Antibody side chains at the surface of a Streptomyces phosphopantetheine-binding protein

The target was a small phosphopantetheine-binding protein from Streptomyces. Its site consisted mainly of helical surface with adjoining loop residues, and the binder was an antibody Fv. Everything said here about structures and binding comes from computer prediction, not measurement.

Target sequence: MTFDELKNLLVSLGLDPAEITPESTREEAGLDSLLLTELALVLRKERGIPVPEEELYAAPTVAAIEGLVARYAAVA

Starting design: VH: QVQLQESGPGLVKPSQTLSLTCSFSGFSLSTRYMGVGWIRQPSGKGLEWLAHIDWDDDKYYNPSLKSRLTISKDTSKNQVSLKITSVTAADTAVYFCARIGFVSGSLDSWGQGTLVTVSS VL: DIQMTQSTSSLSASVGDRVTITCRASQSIIVLLNWYQQKPGKAVKLLIRIASTLQSGVPSRFSGSGSGTDYTLTISSLQQEDFATYFCQQGFSLSLTFGQGTKLEIK

Structure prediction before any mutation:
């Protein structure tokens, strides 16, 4: 999953594309705990990428989230 | 408080169908990312996952037993049922139901288990 | 199918001991490994989620570690109530599998 694909997924969950850069923090991008849970669900259910929400909570930036998704996708 | 309770026949004859019901409270399968699964344990042996069913009615079965298993839910009654066809002595076990977190794959709440003996 | 192996079926230990239980996956499960405790007459209890996250109400003497294929559960100072059977389980696949279990007995 590329950064642009991740960004599109985040926008589909209701986030503002203007706030989504690789350097955006979770707070700057508007990723609250409910949206991180929804992201984890969509990744596992629809994409087969089993990223646990606890690791998403610990990721400091959108770039770190992208790295987690890539790591889990490479093994799946 | 999340609670799950298994009910079953206690004794089943070989070749018959074993039917189990899990009744639960403290959560609902109308909520996304929740599921209920079945795990069994023969006496003195390990745990074997059998099946689970999600909030959206997707069903997952142990591949080695898939042809004999049917899982279903009744969301309005907070119940999940499992049927195992053509039972043999190898199906004698304690049967547990448990809540599964779909995202984590963890079984965070378990019933106490119900013993099912397959004997002629 | 992802096979989970607990190579030790039984351990003997004394109260106060540090105990380590190991679990190996047949392929990388990254960190999607859960630990359970089973005592006779009690419900099975989830102890640790995703390799290292301690469940609420579980004493801090329990800890988990590992990644990839190799995982450990550690009890830092064994208590009387910790004598039980411990199972690992992978949540990476939706086809769940357990290790064979490790019985921790009083020496």
């Amino acid at each position: 999953m590329t950064f642009d694909e991740l960004k599109n997924l985040l926008v589909s969950l209701g986030l503002d594309p203007a706030e989504i850069t690789p350097e955006s923090t979770r707070e700057e991008a508007g990723l609250d705990s409910l949206l991180l849970t929804e992201l984890a669900l969509v990744l596992r259910k629809e994409r087969g990428i089993p990223v646990p929400e606890e690791e998403l909570y610990a990721a400091p930036t959108v770039a770190a989230i992208e790295g987690l998704v890539a790591r889990y996708a490479a093994v799946a | 408080q999340v609670q799950l309770q298994e009910s079953g026949p206690g004794l089943v004859k070989p070749s018959q169908t074993l039917s189990l019901t899990c009744s639960f409270s403290g959560f609902s399968l109308s909520t996304r990312y929740m599921g209920v699964g079945w795990i069994r344990q023969p006496s003195g042996k390990g745990l074997e996952w059998l099946a689970h069913i999600d909030w959206d009615d997707d069903k997952y079965y142990n591949p080695s037993l898939k042809s004999r298993l049917t899982i279903s839910k009744d969301t309005s009654k907070n119940q999940v049922s499992l049927k195992i066809t053509s039972v043999t002595a190898a199906d004698t076990a304690v049967y547990f139901c448990a809540r599964i977190g779909f995202v984590s794959g963890s079984l965070d709440s378990w019933g106490q288990g119900t013993l099912v003996t397959v004997s002629s | 199918d992802i096979q989970m192996t607990q190579s030790t079926s039984s351990l003997s230990a004394s109260v106060g001991d540090r105990v380590t239980i190991t679990c190996r996956a047949s392929q990388s499960i990254i960190v999607l490994l859960n630990w359970y405790q089973q005592k006779p007459g009690k419900a099975v209890k989830l102890l640790i989620r995703i390799a290292s996250t301690l469940q609420s109400g579980v004493p801090s003497r329990f800890s988990g570690s590992g990644s990839g294929t190799d995982y450990t559960l550690t009890i830092s100072s064994l208590q009387q109530e910790d004598f039980a059977t411990y199972f690992c389980q992978q949540g990476f696949s939706l086809s769940l599998t357990f290790g064979q279990g490790t019985k921790l007995e009083i020496k």

Residues are numbered sequentially along each chain, not by an antibody convention. In the starting model, the heavy chain covered the target helix bearing Glu38, Leu41, Arg44 and Lys45. The light chain also reached Arg44, and lay across target Pro50, Pro52, Glu54 and the end of the chain from Arg71 to Ala76. Each trial was compared with the parent sequence, meaning the best design up to that point.

1. Light S28V replaced a CDR-L1 serine that only grazed target Val75. The substitution was expected to hurt, and the parent sequence was kept. The variant could not be placed reliably on the target, so no contacts explained the result.

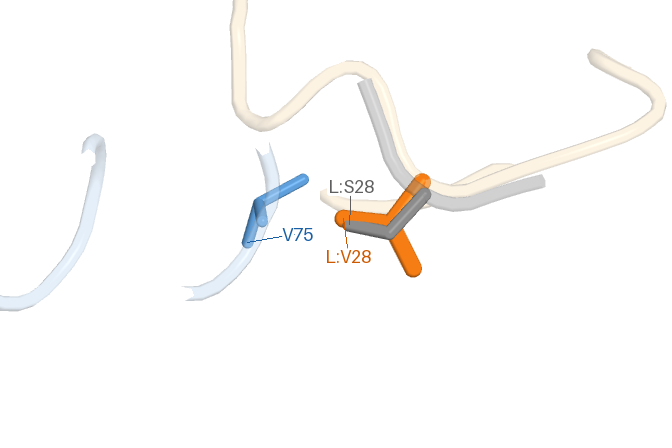
Light S28V is shown near target Val75, with the old side chain gray, the new one orange and the target's residues blue. Here and below, any dashes link polar atoms that lie close in one sampled model; the text goes by what most predictions agree on, which may be fewer bonds.

2. Light F92E put glutamate in place of a CDR-L3 phenylalanine that rested against target Pro50, Val75 and Ala76 and made a backbone hydrogen bond with Arg44. This was predicted to weaken binding greatly and was dropped. No dependable complex emerged, but a charged group would plausibly be a poor substitute for a ring covering nonpolar surface.

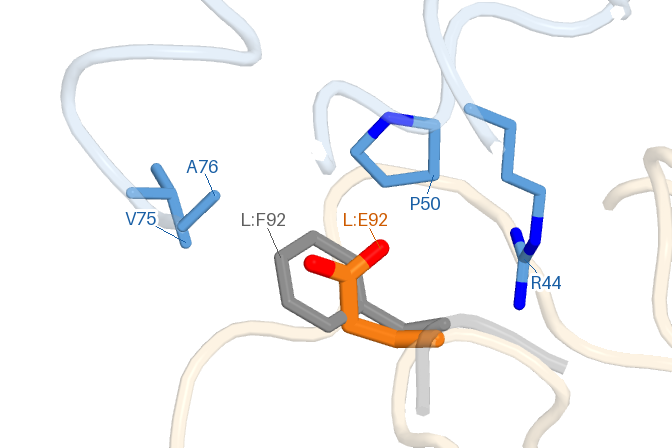
Light F92E is laid onto the parent's pose beside target Arg44, Pro50, Val75 and Ala76.

3. Light L32N exchanged a CDR-L1 leucine, in contact with target Pro50 and Pro52, for a polar residue of similar size. The variant was superior by the score and became the parent sequence. Asn32 still touched Pro52, and it hydrogen-bonded to the backbone of Pro50 and to target Tyr72. Elsewhere, heavy Val103 gained contact with target Pro52, light Val31 with Glu55, and light Phe92 with Tyr72. The amide probably satisfied polar groups that leucine could only cover.

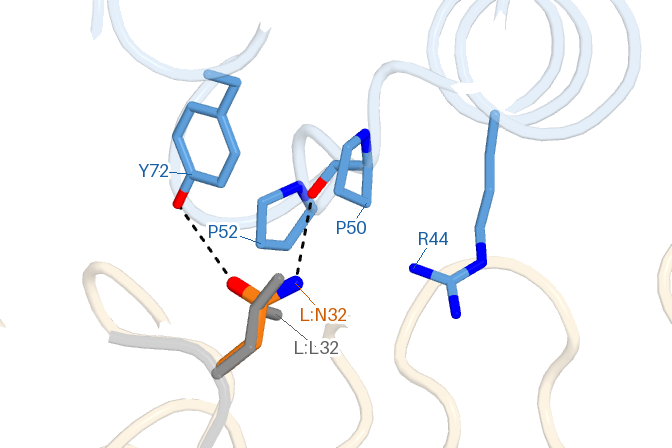
Light L32N appears with target Arg44, Pro50, Pro52 and Tyr72.

4. Heavy Y33G/light I30L removed a CDR-H1 ring that leaned on target Thr37 and reshaped a CDR-L1 side chain lying against Arg71, Tyr72 and Val75. The pair was predicted to strengthen binding greatly, and both were carried forward. Leu30 kept the same partners, while Gly33 only brushed target Leu41. Heavy Asp56 added packing against target Lys45, although heavy Phe102 lost its backbone hydrogen bond with Arg44 and light Asn32 its contact with Pro52. Removing the tyrosine may have eased crowding, but neither substitution was tested alone.

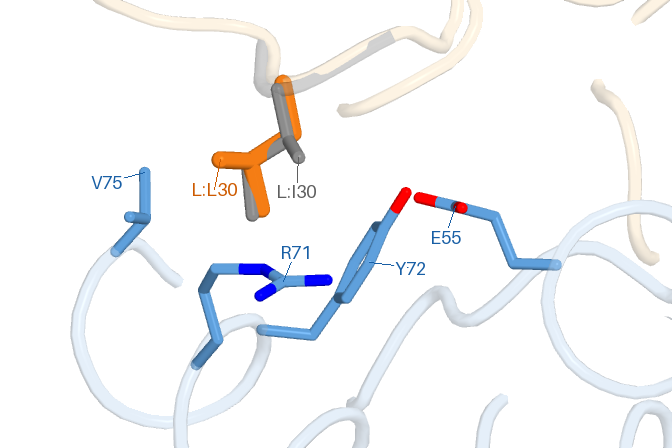
Light I30L is drawn among target Glu55, Arg71, Tyr72 and Val75.

5. Heavy R32Y/light I50V altered a CDR-H1 arginine that formed a salt bridge with target Glu38 and touched Leu41, along with a CDR-L2 isoleucine that met Pro52 and Glu54. By the score the variant was far inferior, and it was discarded. Tyr32 retained only the Leu41 contact, whereas Val50 kept its partners. The lost salt bridge was a plausible cause, though the smaller valine could also have contributed.

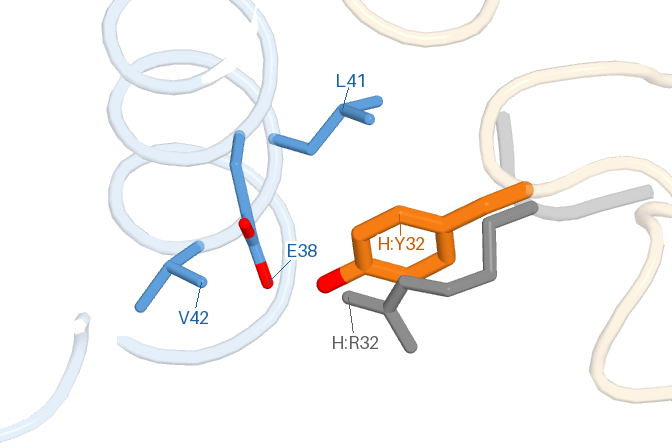
Heavy R32Y is shown with target Glu38, Leu41 and Val42.

6. Heavy D56Y/V103W introduced aromatic rings at a CDR-H2 aspartate paired with target Lys45 and at a CDR-H3 valine that contacted Ala40 and Leu41 and made a backbone hydrogen bond with Arg44. Together they were expected to hurt badly, and neither was kept. The modelling gave no trustworthy arrangement. Either the lost charge or the added bulk beside the helix could have been responsible.

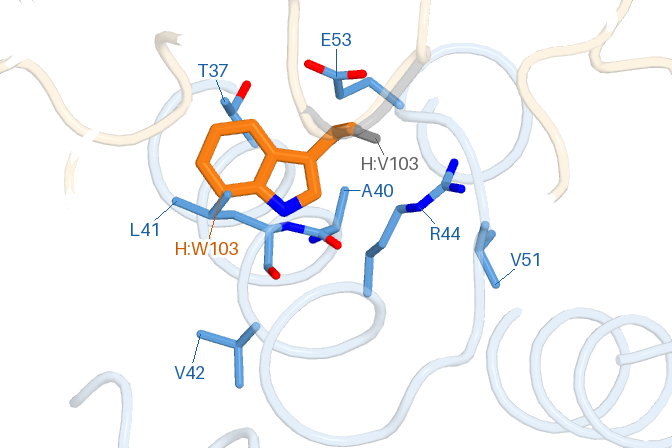
Heavy V103W is overlaid on the parent's pose among target residues including Ala40, Leu41 and Arg44.

7. Heavy G33L restored a side chain where glycine had scarcely reached target Leu41. Binding was predicted to weaken sharply, so glycine stayed. Leu33 touched target Thr37 and Leu41, but packing was lost between heavy Asp56 and target Lys45, heavy Val103 and Leu41, and light Ile50 and Glu54. Bulk here probably shifted the rest of the Fv out of its preferred fit, showing how a local gain can carry a wider cost.

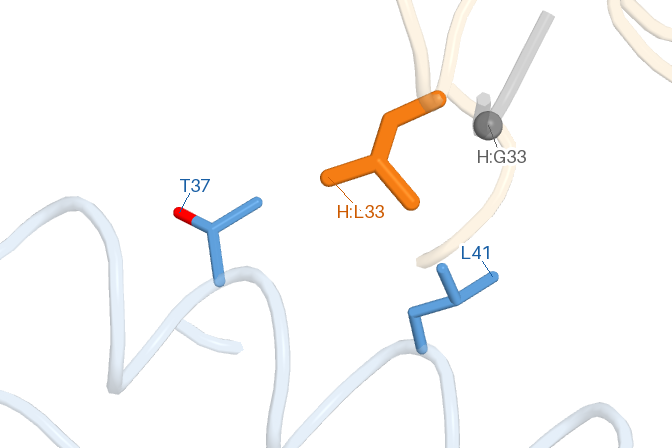
Heavy G33L appears beside target Thr37 and Leu41.

8. Heavy D54Y/F102R replaced another CDR-H2 salt-bridge partner of target Lys45 and a CDR-H3 ring set against Leu41, Arg44 and Lys45. The result was far inferior by the score, leaving the parent sequence unchanged. Its binding geometry was uncertain. Removing a negative charge and adding a positive one probably suited this basic patch poorly.

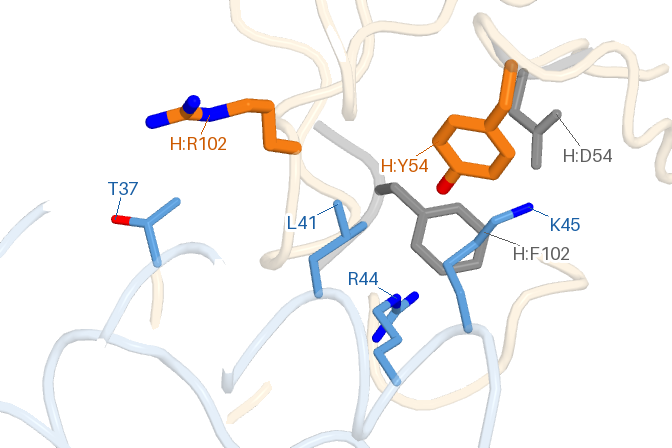
Heavy D54Y/F102R is drawn with target Thr37, Leu41, Arg44 and Lys45.

9. Light S28V/L30I changed the serine at the edge of target Val75 and returned the leucine against Arg71, Tyr72 and Val75 to isoleucine. The combination was expected to help and became the parent sequence. Val28 now sat against Val75, and Ile30 kept the leucine's partners. Fuller nonpolar coverage of Val75 was a possible reason. However, S28V alone had been unfavorable in trial 1, so its effect may have depended on the intervening substitutions, or the gain may have come from Ile30.

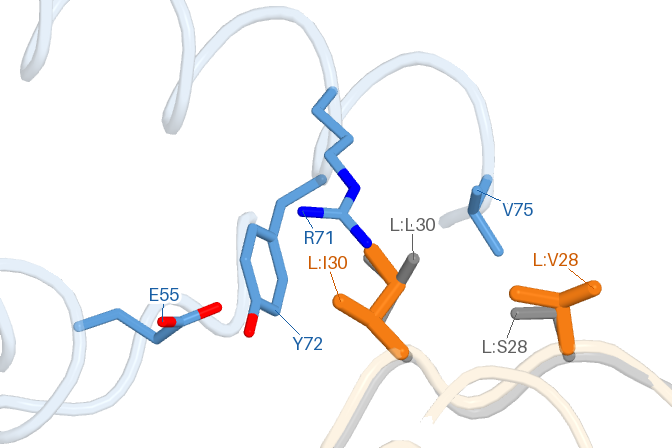
Light S28V/L30I is shown with target Glu55, Arg71, Tyr72 and Val75.

10. Light I30Y/R49Y placed tyrosines at the isoleucine facing target Arg71, Tyr72 and Val75 and at a framework arginine that formed salt bridges with Glu53 and Glu54. The pair was predicted to weaken binding substantially and was set aside. No reliable placement was found. Crowding at position 30 and lost charge pairing at position 49 were both reasonable suspects.

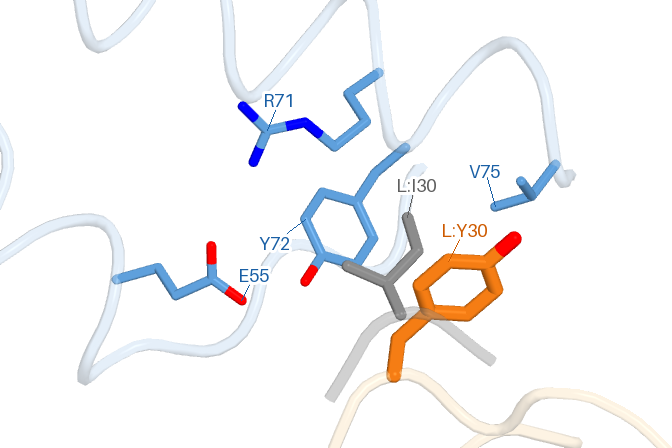
Light I30Y appears near target Glu55, Arg71, Tyr72 and Val75.

11. Light N32V removed the asparagine that touched target Pro52 and hydrogen-bonded to Tyr72 and the Pro50 backbone. It was inferior by the score, and asparagine remained. Val32 made contact with Pro52 and Tyr72 but formed neither hydrogen bond. With both leucine and valine ranking below asparagine, polar bonding seemed more useful here than packing alone.

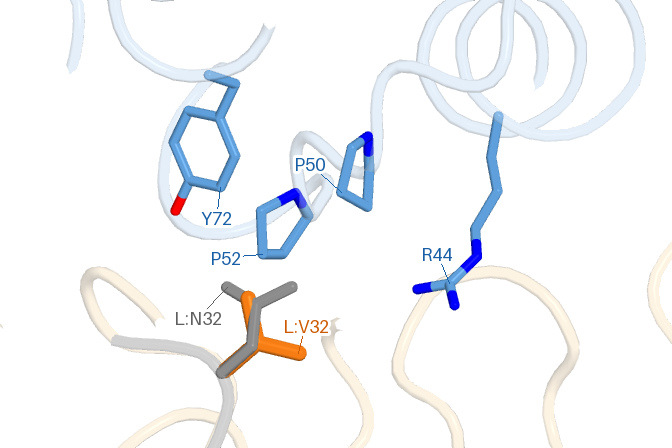
Light N32V is drawn beside target Arg44, Pro50, Pro52 and Tyr72.

12. Heavy R32K/F102W made conservative substitutions at the arginine contacting target Glu38 and Leu41 and at the phenylalanine contacting Leu41, Arg44 and Lys45. They were expected to hurt considerably and were not retained. Lys32 preserved the salt bridge, and Trp102 still met Arg44 and Lys45 while adding a backbone hydrogen bond with Arg44. Neither touched Leu41, however, which suggested that covering this leucine mattered. Each substitution's share was unknown.

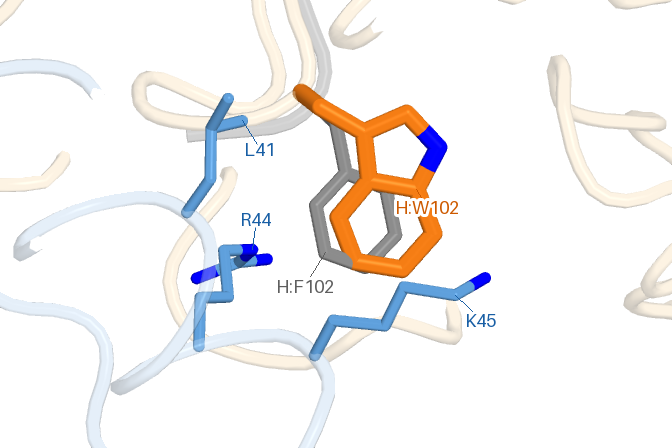
Heavy F102W is shown with target Leu41, Arg44 and Lys45.

13. Light N32V/I50Y replaced the asparagine bonded to target Pro50 and Tyr72, together with the isoleucine lying over Pro52 and Glu54. By the score this was far inferior, and the parent sequence stood. Val32 hardly reached Pro50, and Tyr50 met only Pro52. Despite some new packing elsewhere, heavy Trp55 lost contact with target Leu41, and heavy Tyr60 and Val103 lost their hydrogen bonds with Lys45 and Arg44, respectively. The setback exceeded that of N32V alone, suggesting that the tyrosine added a disturbance reaching the heavy chain.

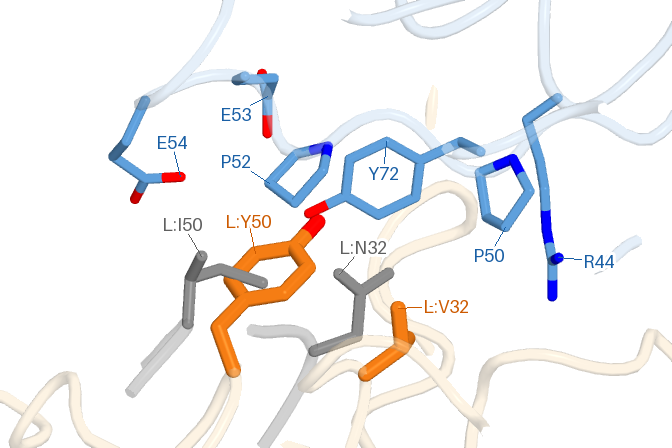
Light N32V/I50Y appears among target residues including Pro50, Pro52, Glu54 and Tyr72.

14. Light I30Y, now on its own, enlarged the side chain against target Arg71, Tyr72 and Val75. It was predicted to weaken binding greatly and was rejected. Tyr30 kept those partners and added a backbone hydrogen bond with Tyr72. Meanwhile light Val28 lost contact with target Val75, light Asn32 its bond to the Pro50 backbone, and light Phe92 its contact with Ala76. The ring apparently fitted at its neighbors' expense.

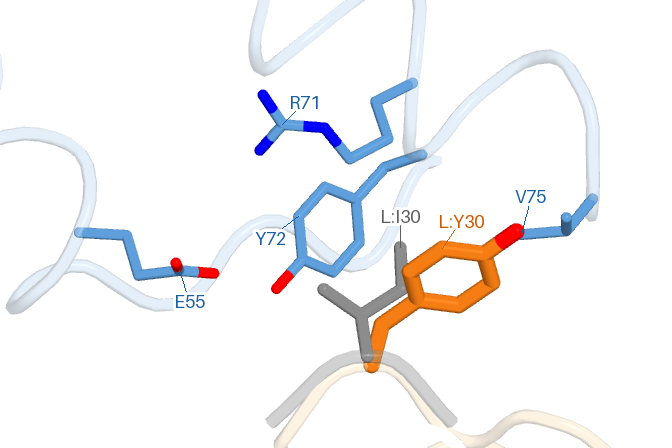
Light I30Y is drawn with target Glu55, Arg71, Tyr72 and Val75.

15. Heavy F102M/light V31F changed the ring beside target Leu41, Arg44 and Lys45 and a CDR-L1 valine touching Glu55. The pair was expected to hurt severely, so neither went forward. Without a credible model of the complex, the cause stayed open. Flexible methionine may have replaced the flat ring poorly, or phenylalanine may have crowded the light-chain loop.

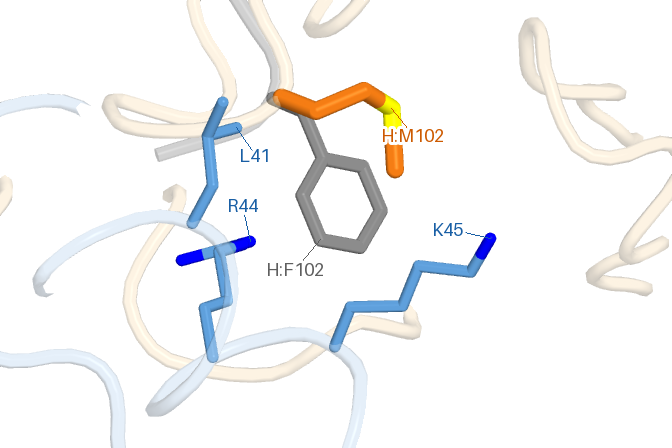
Heavy F102M is shown near target Leu41, Arg44 and Lys45.

16. Light I30Q put a polar side chain where isoleucine met target Arg71, Tyr72 and Val75. The variant was inferior by the score, and isoleucine was kept. Gln30 hydrogen-bonded to both the side chain and backbone of Arg71 while still touching Tyr72 and Val75. Those bonds probably did not repay the cost of taking an amide out of water and giving up a branched nonpolar group.

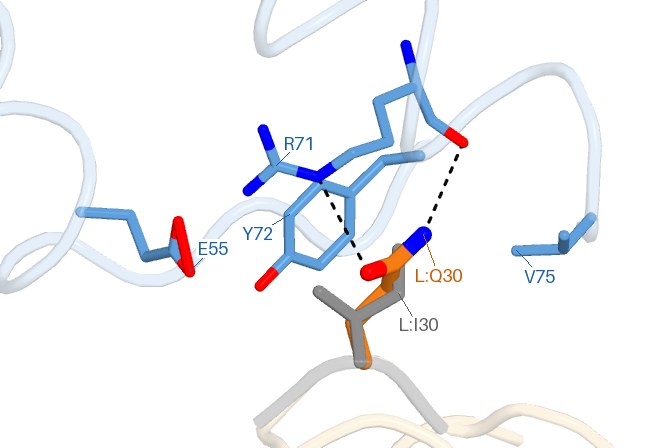
Light I30Q appears with target Glu55, Arg71, Tyr72 and Val75.

17. Heavy R32P replaced the arginine that paired with target Glu38 and lay along Leu41. Binding was predicted to weaken, and the substitution was not adopted. Pro32 had no salt bridge and only skimmed Leu41. Heavy Tyr60 also lost its hydrogen bond to target Lys45, and light Ile50 its contact with Glu54. The missing arginine contacts likely mattered, and proline may also have constrained the loop.

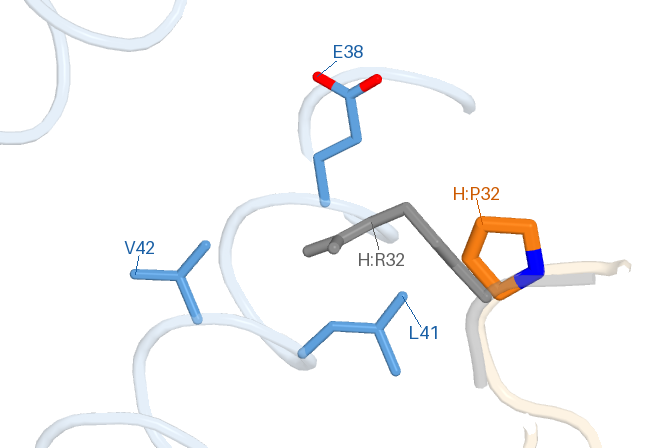
Heavy R32P is drawn beside target Glu38, Leu41 and Val42.

The best design overall came from trial 9 and differed from the start by heavy Y33G and light S28V/L32N. It was far superior to the start by the score, and its interface was predicted with confidence.

Final design: VH: QVQLQESGPGLVKPSQTLSLTCSFSGFSLSTRGMGVGWIRQPSGKGLEWLAHIDWDDDKYYNPSLKSRLTISKDTSKNQVSLKITSVTAADTAVYFCARIGFVSGSLDSWGQGTLVTVSS VL: DIQMTQSTSSLSASVGDRVTITCRASQVIIVNLNWYQQKPGKAVKLLIRIASTLQSGVPSRFSGSGSGTDYTLTISSLQQEDFATYFCQQGFSLSLTFGQGTKLEIK

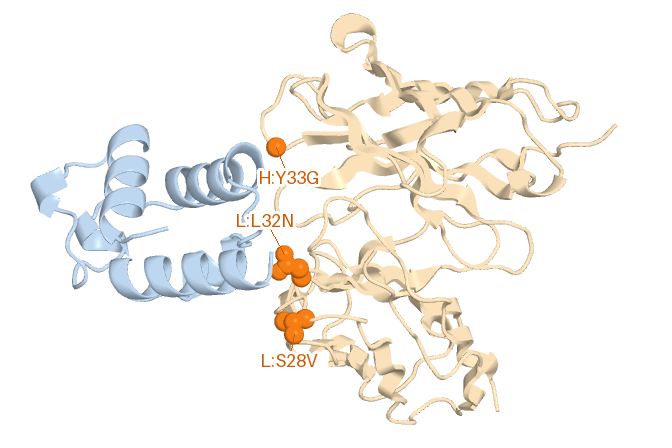
The whole final complex is shown with the target pale blue, the binder pale orange and the side chains that differ from the start as orange spheres.

On the heavy chain, the predictions favored matched charges around nonpolar packing. Asp54, Asp56, Asp58 and Tyr60 engaged target Lys45, and Arg32 paired with target Glu38. That arginine also joined heavy Trp55, Phe102 and Val103 in covering target Leu41, while heavy position 33 did best as glycine. The evidence for Asp54, Asp56, Phe102 and Val103 came only from paired substitutions, and Trp55, Asp58 and Tyr60 were never varied.

On the light chain, the predictions favored asparagine at 32 for hydrogen bonds to target Tyr72 and the Pro50 backbone, a medium aliphatic side chain at 30, and phenylalanine at 92 over the nonpolar patch around target Val75. The best design also held light Arg49 against target Glu53 and Glu54, light Ile50 against target Pro52, and CDR3 backbone groups from both chains around target Arg44. Support for light Val28 was mixed. The models argued against bulk at heavy 33, proline at heavy 32, tyrosine or glutamine at light 30, nonpolar residues at light 32 and an acid at light 92. More generally, they disfavored new contacts that came at the price of established ones elsewhere.